# Fitting a helical minibinder to the aromatic surface of an Mth938 domain-containing protein

A site built largely from aromatic side chains on loops poses a problem of both shape and solvation. Its rings offer broad nonpolar faces, but a binder has to cover them from a comparatively rigid scaffold without stranding nearby polar groups away from water. The target here, an Mth938 domain-containing protein from Eucestoda, presents such a site to a 67-residue minibinder. All structures and binding effects described are inferred by computation, and none has been observed experimentally.

Target sequence: MASPKILKMSWGSISLEKIGEDGKPVKGEEVVYRDAKAWPGGSCAWDWNKTGTSHWKGITREDVEDLKAKGAEVVVLTRGQWAFLHVPPEIVKELEGLNLKVIVERSPIAMETYNKLVTEGQRVAGLFHTTC

Starting binder sequence: PSPAAREYRRQMIEAIERLLRNDGQPEKDAFNREMLALFAEAKAALSPEEYERLAREIIDIIYPNFQ

A model of the two together, with the target as the first chain:
């Protein structure tokens, strides 16, 4: 199962490769979200209302708890374009306790890091906040 | 709040209002760059407490309006 490359990130918008049922990118197709969750084999909208995430509370356990089961070996967590999204240290520690490598970066830098890992063939997941 | 914090707040709100009137992709890109610059200037000019209060207020205005 391939991780989808990020094709473009702008204020309030992110597009990624569409991953087909065969686990491979579908040529000429993309998916677009406001904020995205991505993993080896797919992506979906990252809906903060479903997981209780906010800039001040930060990324929640519900945001990340399924990523290992979805095939991740590396997790990229973003702080937003302006770095106002809190990433709680306890979330990072929990993921590392599952033998996952965790990278925390501002969203533009995180996009570059994530895509490099995808190109290297690594099993990488990410949470991408495209505004603040 | 200090006069400097009030002035940064005013400029940031003006930028938000401009984006709300016209939110095409070039306007969103310009907004992102303008706000990054304003936050960088404010961080250098304000105490950490003033900066955090300003940032929290501005983010709480922006996020609900732009989802």
């Amino acid at each position: 199962m391939a991780s989808p490359k990020i094709l473009k990130m702008s204020w309030g918008s992110i597009s990624l490769e569409k991953i087909g049922e065969d686990g491979k990118p579908v040529k000429g197709e993309e998916v677009v979200y406001r904020d995205a969750k991505a993993w080896p084999g797919g992506s979906c909208a990252w809906d903060w209302n479903k997981t209780g995430t906010s800039h001040w509370k930060g990324i929640t356990r519900e945001d990340v708890e399924d990523l290992k089961a979805k095939g991740a070996e590396v997790v990229v967590l973003t702080r937003g374009q302006w770095a106002f999204l809190h990433v709680p240290p306890e979330i990072v520690k929990e993921l590392e306790g599952l033998n996952l490598k965790v990278i925390v970066e501002r969203s533009p830098i995180a996009m570059e890091t994530y895509n490099k890992l995808v190109t290297e063939g690594q099993r990488v997941a990410g949470l991408f906040h495209t505004t603040c | 709040p200090s006069p400097a914090a009030r002035e940064y707040r005013r400029q940031m709100i003006e930028a938000i209002e401009r984006l709300l009137r016209n939110d095409g992709q070039p306007e969103k890109d310009a907004f992102n760059r303008e706000m990054l610059a304003l936050f960088a200037e404010a961080k250098a000019a304000l105490s950490p407490e003033e900066y955090e209060r300003l940032a929290r207020e501005i983010i709480d205005i922006i996020y609900p309006n732009f989802q």

In the starting model, binder helix 2 lies against target W11 and W82 and reaches F84. Helix 3 shares W82 and F84 and also meets target W48, H55, W56 and C132, while the binder's C-terminal backbone hydrogen-bonds to target R34. Each variant is made from, and compared with, the current lead, which is initially this design.

## The start of helix 2

The first variant, D29V, ranks level with the current lead and is not kept. Binder D29 only grazes target S10, and valine finds no lasting partner. On helix 3, Y63 gains target H129 and F66 gains target W11 and T131, while I62 leaves target C132. The charge at this peripheral position appears to matter little.

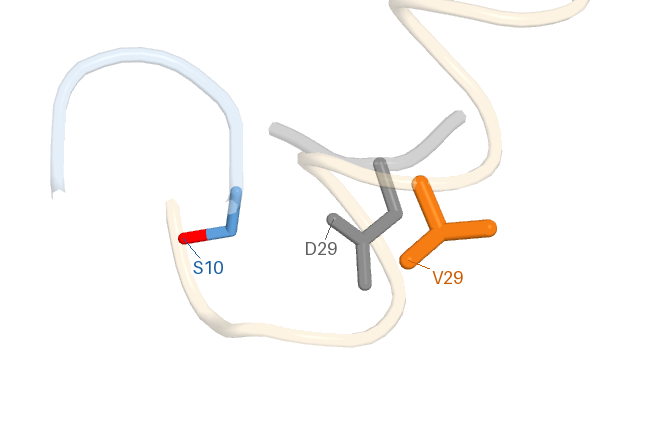
Binder edit D29V beside target S10, with the old side chain in gray, the new one in orange and the target in blue. Dashes in these pictures mark polar contacts in a single prediction; the text counts only contacts that most of the models share.

Q25M likewise has a neutral predicted effect and is set aside. The binder's glutamine brushes target S10 and W11, whereas methionine settles against neither. Binder F66 gains packing with target W11, R34 and T131, but K28 loses target W11 and I62 loses target C132. A more hydrophobic side chain presumably offers little where it has nothing to cover.

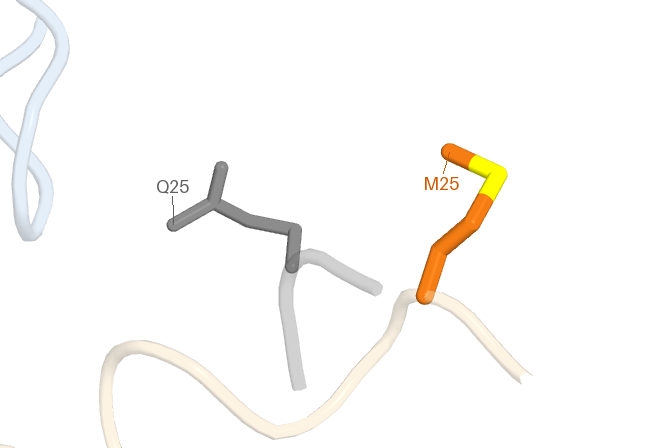
Binder edit Q25M, with the old binder overlaid on the new pose and no target residue near enough to draw.

## Along the target's aromatic rings

A55W, on helix 3, underperforms in silico and is dropped. Binder A55 rests against target F84, and tryptophan keeps this contact while reaching target W56. However, binder I59 loses target W56 and W82, and the hydrogen bond from binder D60 to W56 disappears. The indole seems to gain its contact at its neighbours' expense.

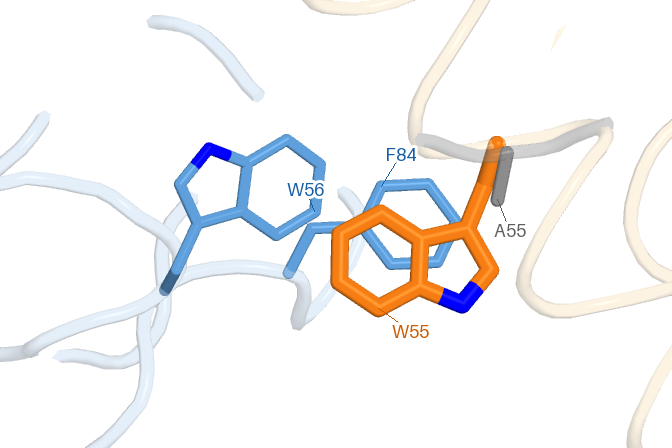
Binder edit A55W with target W56 and F84.

K28W, on helix 2, scores far below the current lead. Both side chains lie against target W11, which binder F66 now also touches, but binder D60 and I62 lose their respective links to target W56 and C132. A flexible lysine may fit beside W11 in a way that a rigid indole cannot without disturbing helix 3.

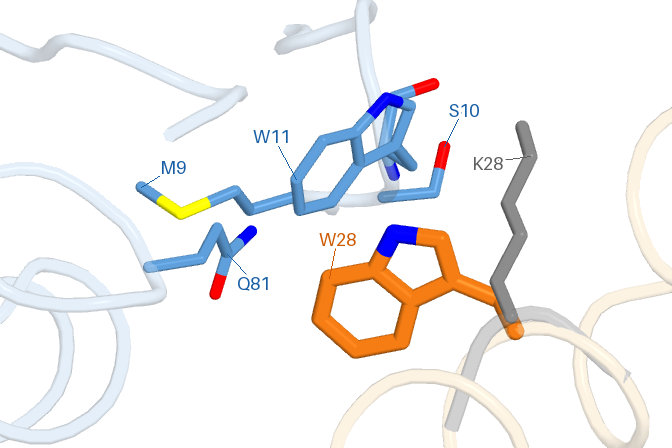
Binder edit K28W with target M9, S10, W11 and Q81, the old binder overlaid on the new pose.

With L36M, further along helix 2, the ranking is essentially unchanged, so leucine stays. Either residue leans on target W82, and no other contact changes, consistent with similarly sized nonpolar chains doing the same job.

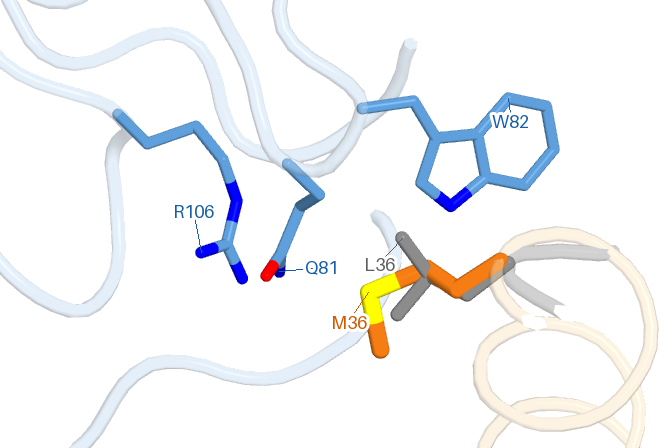
Binder edit L36M with target Q81, W82 and R106.

## The contact face of helix 3

I59V outperforms the starting design in silico and becomes the current lead. Binder I59 sits amid target H55, W56, W82, F84 and C132, and valine retains all but W82. Elsewhere, binder F66 gains target W11 and I62 loses target C132. The contacts alone do not explain the gain, although a residue that is still β-branched but one carbon smaller may fit this crowded spot with less strain.

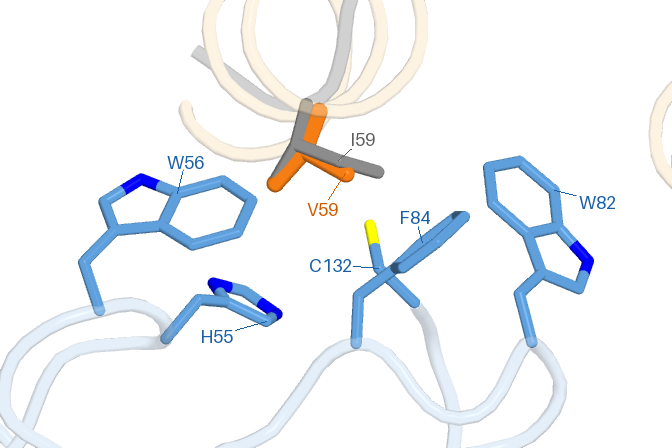
Binder edit I59V among target H55, W56, W82, F84 and C132.

At the same position, the predicted effect of V59M is strongly negative. Methionine keeps target H55, F84 and C132 but gives up W56. Binder Y51 also parts from target F84, Y63 parts from target W48, and D60 loses its hydrogen bond to target W56. Losses spread along the helix suggest that the longer chain props it away from the surface.

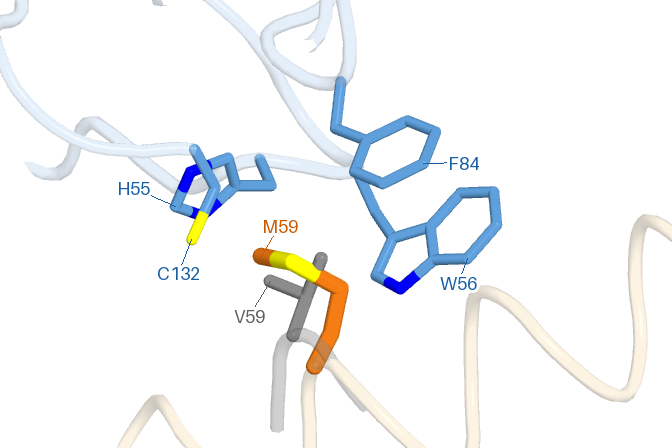
Binder edit V59M with target H55, W56, F84 and C132.

V59Y also ranks far worse, leaving valine in place. Tyrosine touches the same target residues as methionine, again missing W56. Binder N32 gains a hydrogen bond to target Q81, but Y51 loses target F84, and both R56 and D60 lose target W56. Taken together, the residues tried at position 59 point to a space best suited to a compact side chain.

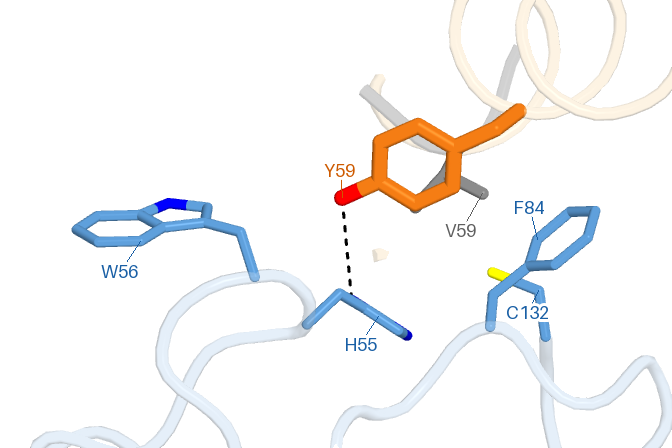
Binder edit V59Y with target H55, W56, F84 and C132.

One helical turn onward, Y63E scores about the same as the current lead and is not adopted. The binder's tyrosine contacts target W48, H55 and H129, while glutamate keeps only H55 and adds a hydrogen bond to it. Binder I62 regains target C132 as F66 leaves target W11. The polar interaction may offset the lost aromatic packing.

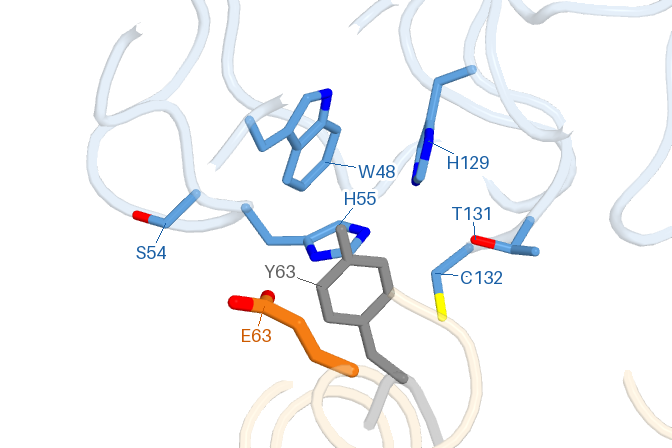
Binder edit Y63E with target W48, S54, H55, H129, T131 and C132.

The I62V variant ranks better and becomes the current lead, carrying I59V with it. Of the target's residues, isoleucine rests only on W82, whereas valine meets W11, W82 and C132, although binder F66 loses W11. That a smaller residue reaches more of the target suggests that it lets the helix seat more closely.

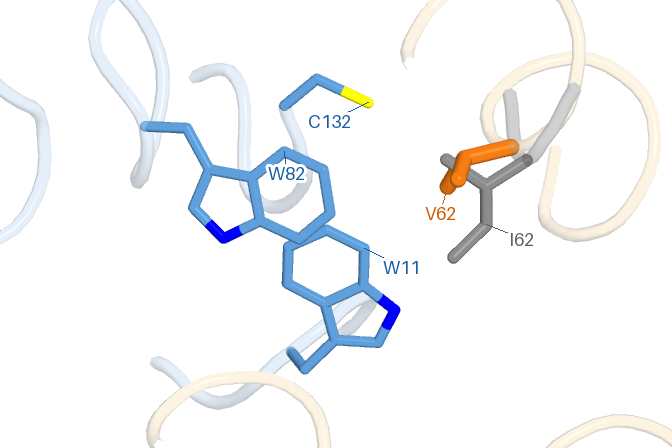
Binder edit I62V with target W11, W82 and C132.

## Around target W11, W82 and F84

Back on helix 2, L36V makes no appreciable difference to the ranking and is not retained. Leucine's packing against target W82 gives way to glancing contact with Q81, W82 and R106, while binder Q25 gains a hydrogen bond to the backbone of target W11. Either that bond compensates, or close packing at position 36 contributes little.

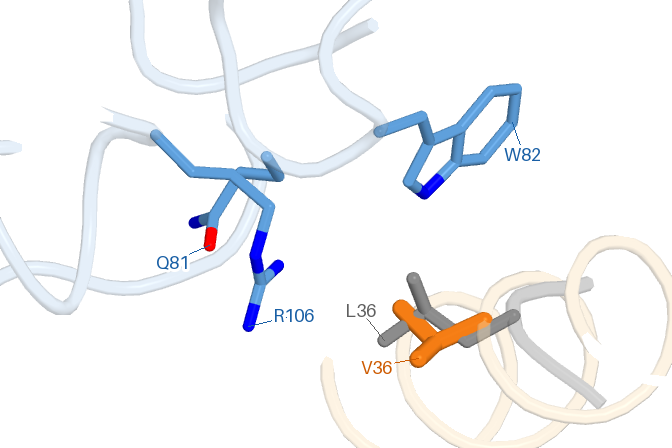
Binder edit L36V with target Q81, W82 and R106.

F31Y, on the same helix, underperforms by a wide margin in silico. Binder F31 bridges target W11 and W82, but tyrosine holds no stable target contact and the binder shifts position. Binder I16 now meets target W82, and L19 meets both tryptophans, while K28 and N32 lose target W11 and D60 loses its bond to target W56. The added hydroxyl is probably hard to accommodate in this snug, nonpolar setting.

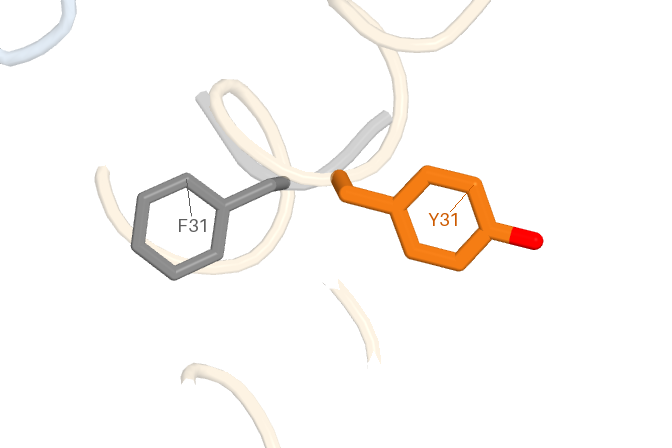
Binder edit F31Y, with the old binder superimposed on the new pose and no target residue within drawing range.

F39K, later in helix 2, scores below the current lead. Lysine touches target W82 and F84 just as phenylalanine does, so the contacts give no explanation. Plausibly, a charged, flexible chain complements these rings less well than another ring does.

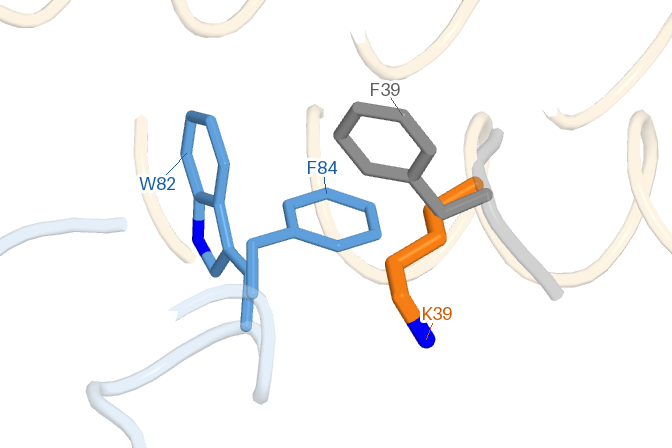
Binder edit F39K with target W82 and F84.

The predicted effect of F39M is negative too, and phenylalanine stays. Methionine also preserves contact with target W82 and F84. Because it is uncharged, charge alone cannot account for both results, and the loss of a flat, rigid aromatic face is the likelier common cause.

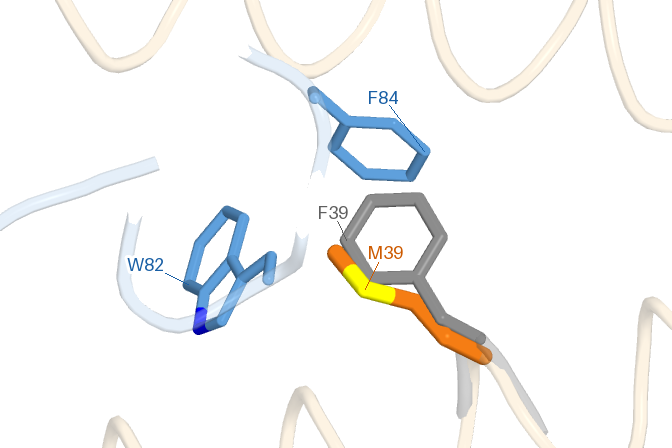
Binder edit F39M with target W82 and F84.

On helix 3, A55M ranks worse and is discarded. Methionine adds target W56 to alanine's contact with F84, and binder D60 gains packing against W56, so no lost contact explains the result. Since tryptophan is also disfavored here, the position seems to prefer a small residue.

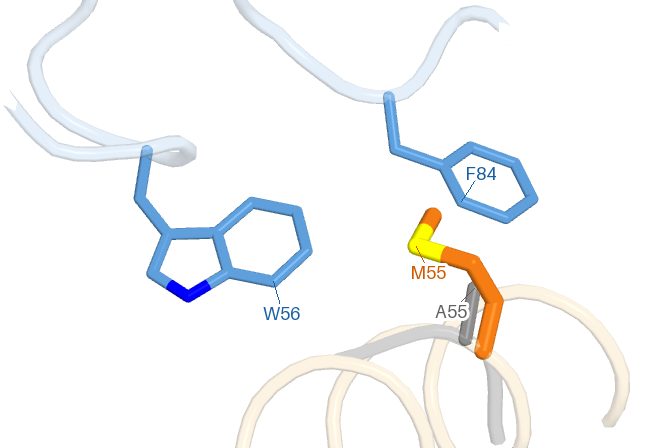
Binder edit A55M with target W56 and F84.

N32A, on helix 2, scores on a par with the current lead, which remains unchanged. Asparagine lies against target W11 and hydrogen-bonds to W82. Alanine keeps the packing and bonds to W82 through its backbone. Binder Q25 also gains target S10, and both Q25 and D29 hydrogen-bond to the backbone of target W11. The side-chain amide appears dispensable, perhaps because these interactions stand in for it.

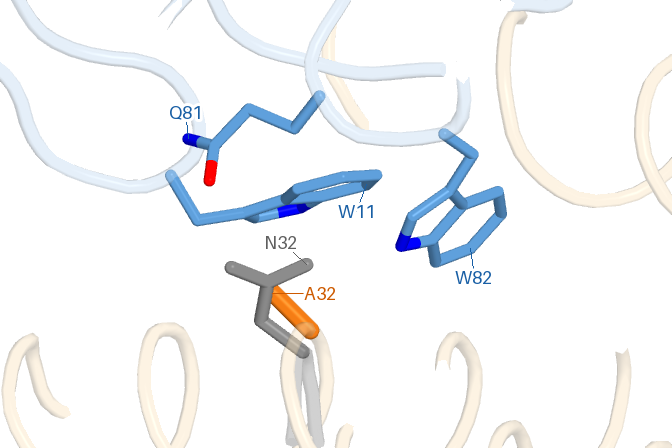
Binder edit N32A with target W11, Q81 and W82.

## The interface as a whole

The best design overall carries I59V and I62V. It outperforms the starting design in silico, and its interface is predicted with confidence.

Final binder sequence: PSPAAREYRRQMIEAIERLLRNDGQPEKDAFNREMLALFAEAKAALSPEEYERLAREIVDIVYPNFQ

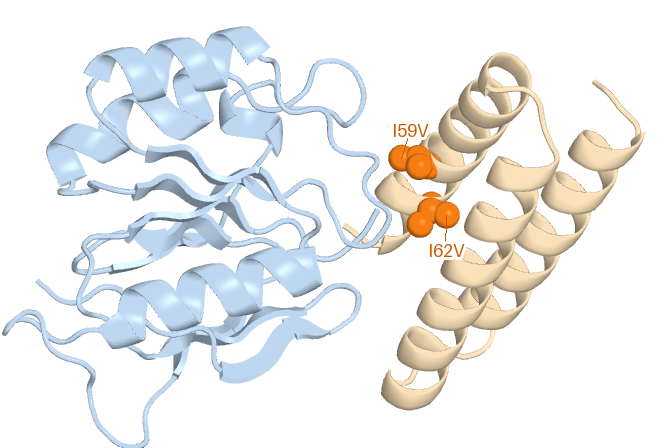
The final complex, with the target in pale blue, the binder in pale orange and the side chains that differ from the start as orange spheres.

The predictions favor aromatic residues on binder helix 2 and compact ones at the centre of helix 3. Phenylalanine is preferred at position 31, against target W11 and W82, and at 39, against target W82 and F84. Valine is preferred at binder positions 59 and 62, near target C132, with alanine at 55 and lysine rather than tryptophan at 28. The hydrogen bond from binder D60 to target W56 looks worth preserving, since every variant that ranks far worse loses it, although no edit tests it alone. Binder positions 25, 29, 32, 36 and 63 tolerate the substitutions tried, without clear benefit.

For predicted binding, the changes to avoid are added bulk at binder positions 28, 55 and 59, a ring hydroxyl at 31, and a flexible chain in place of the ring at 39. On this surface, the models favor a close fit over a larger hydrophobic side chain.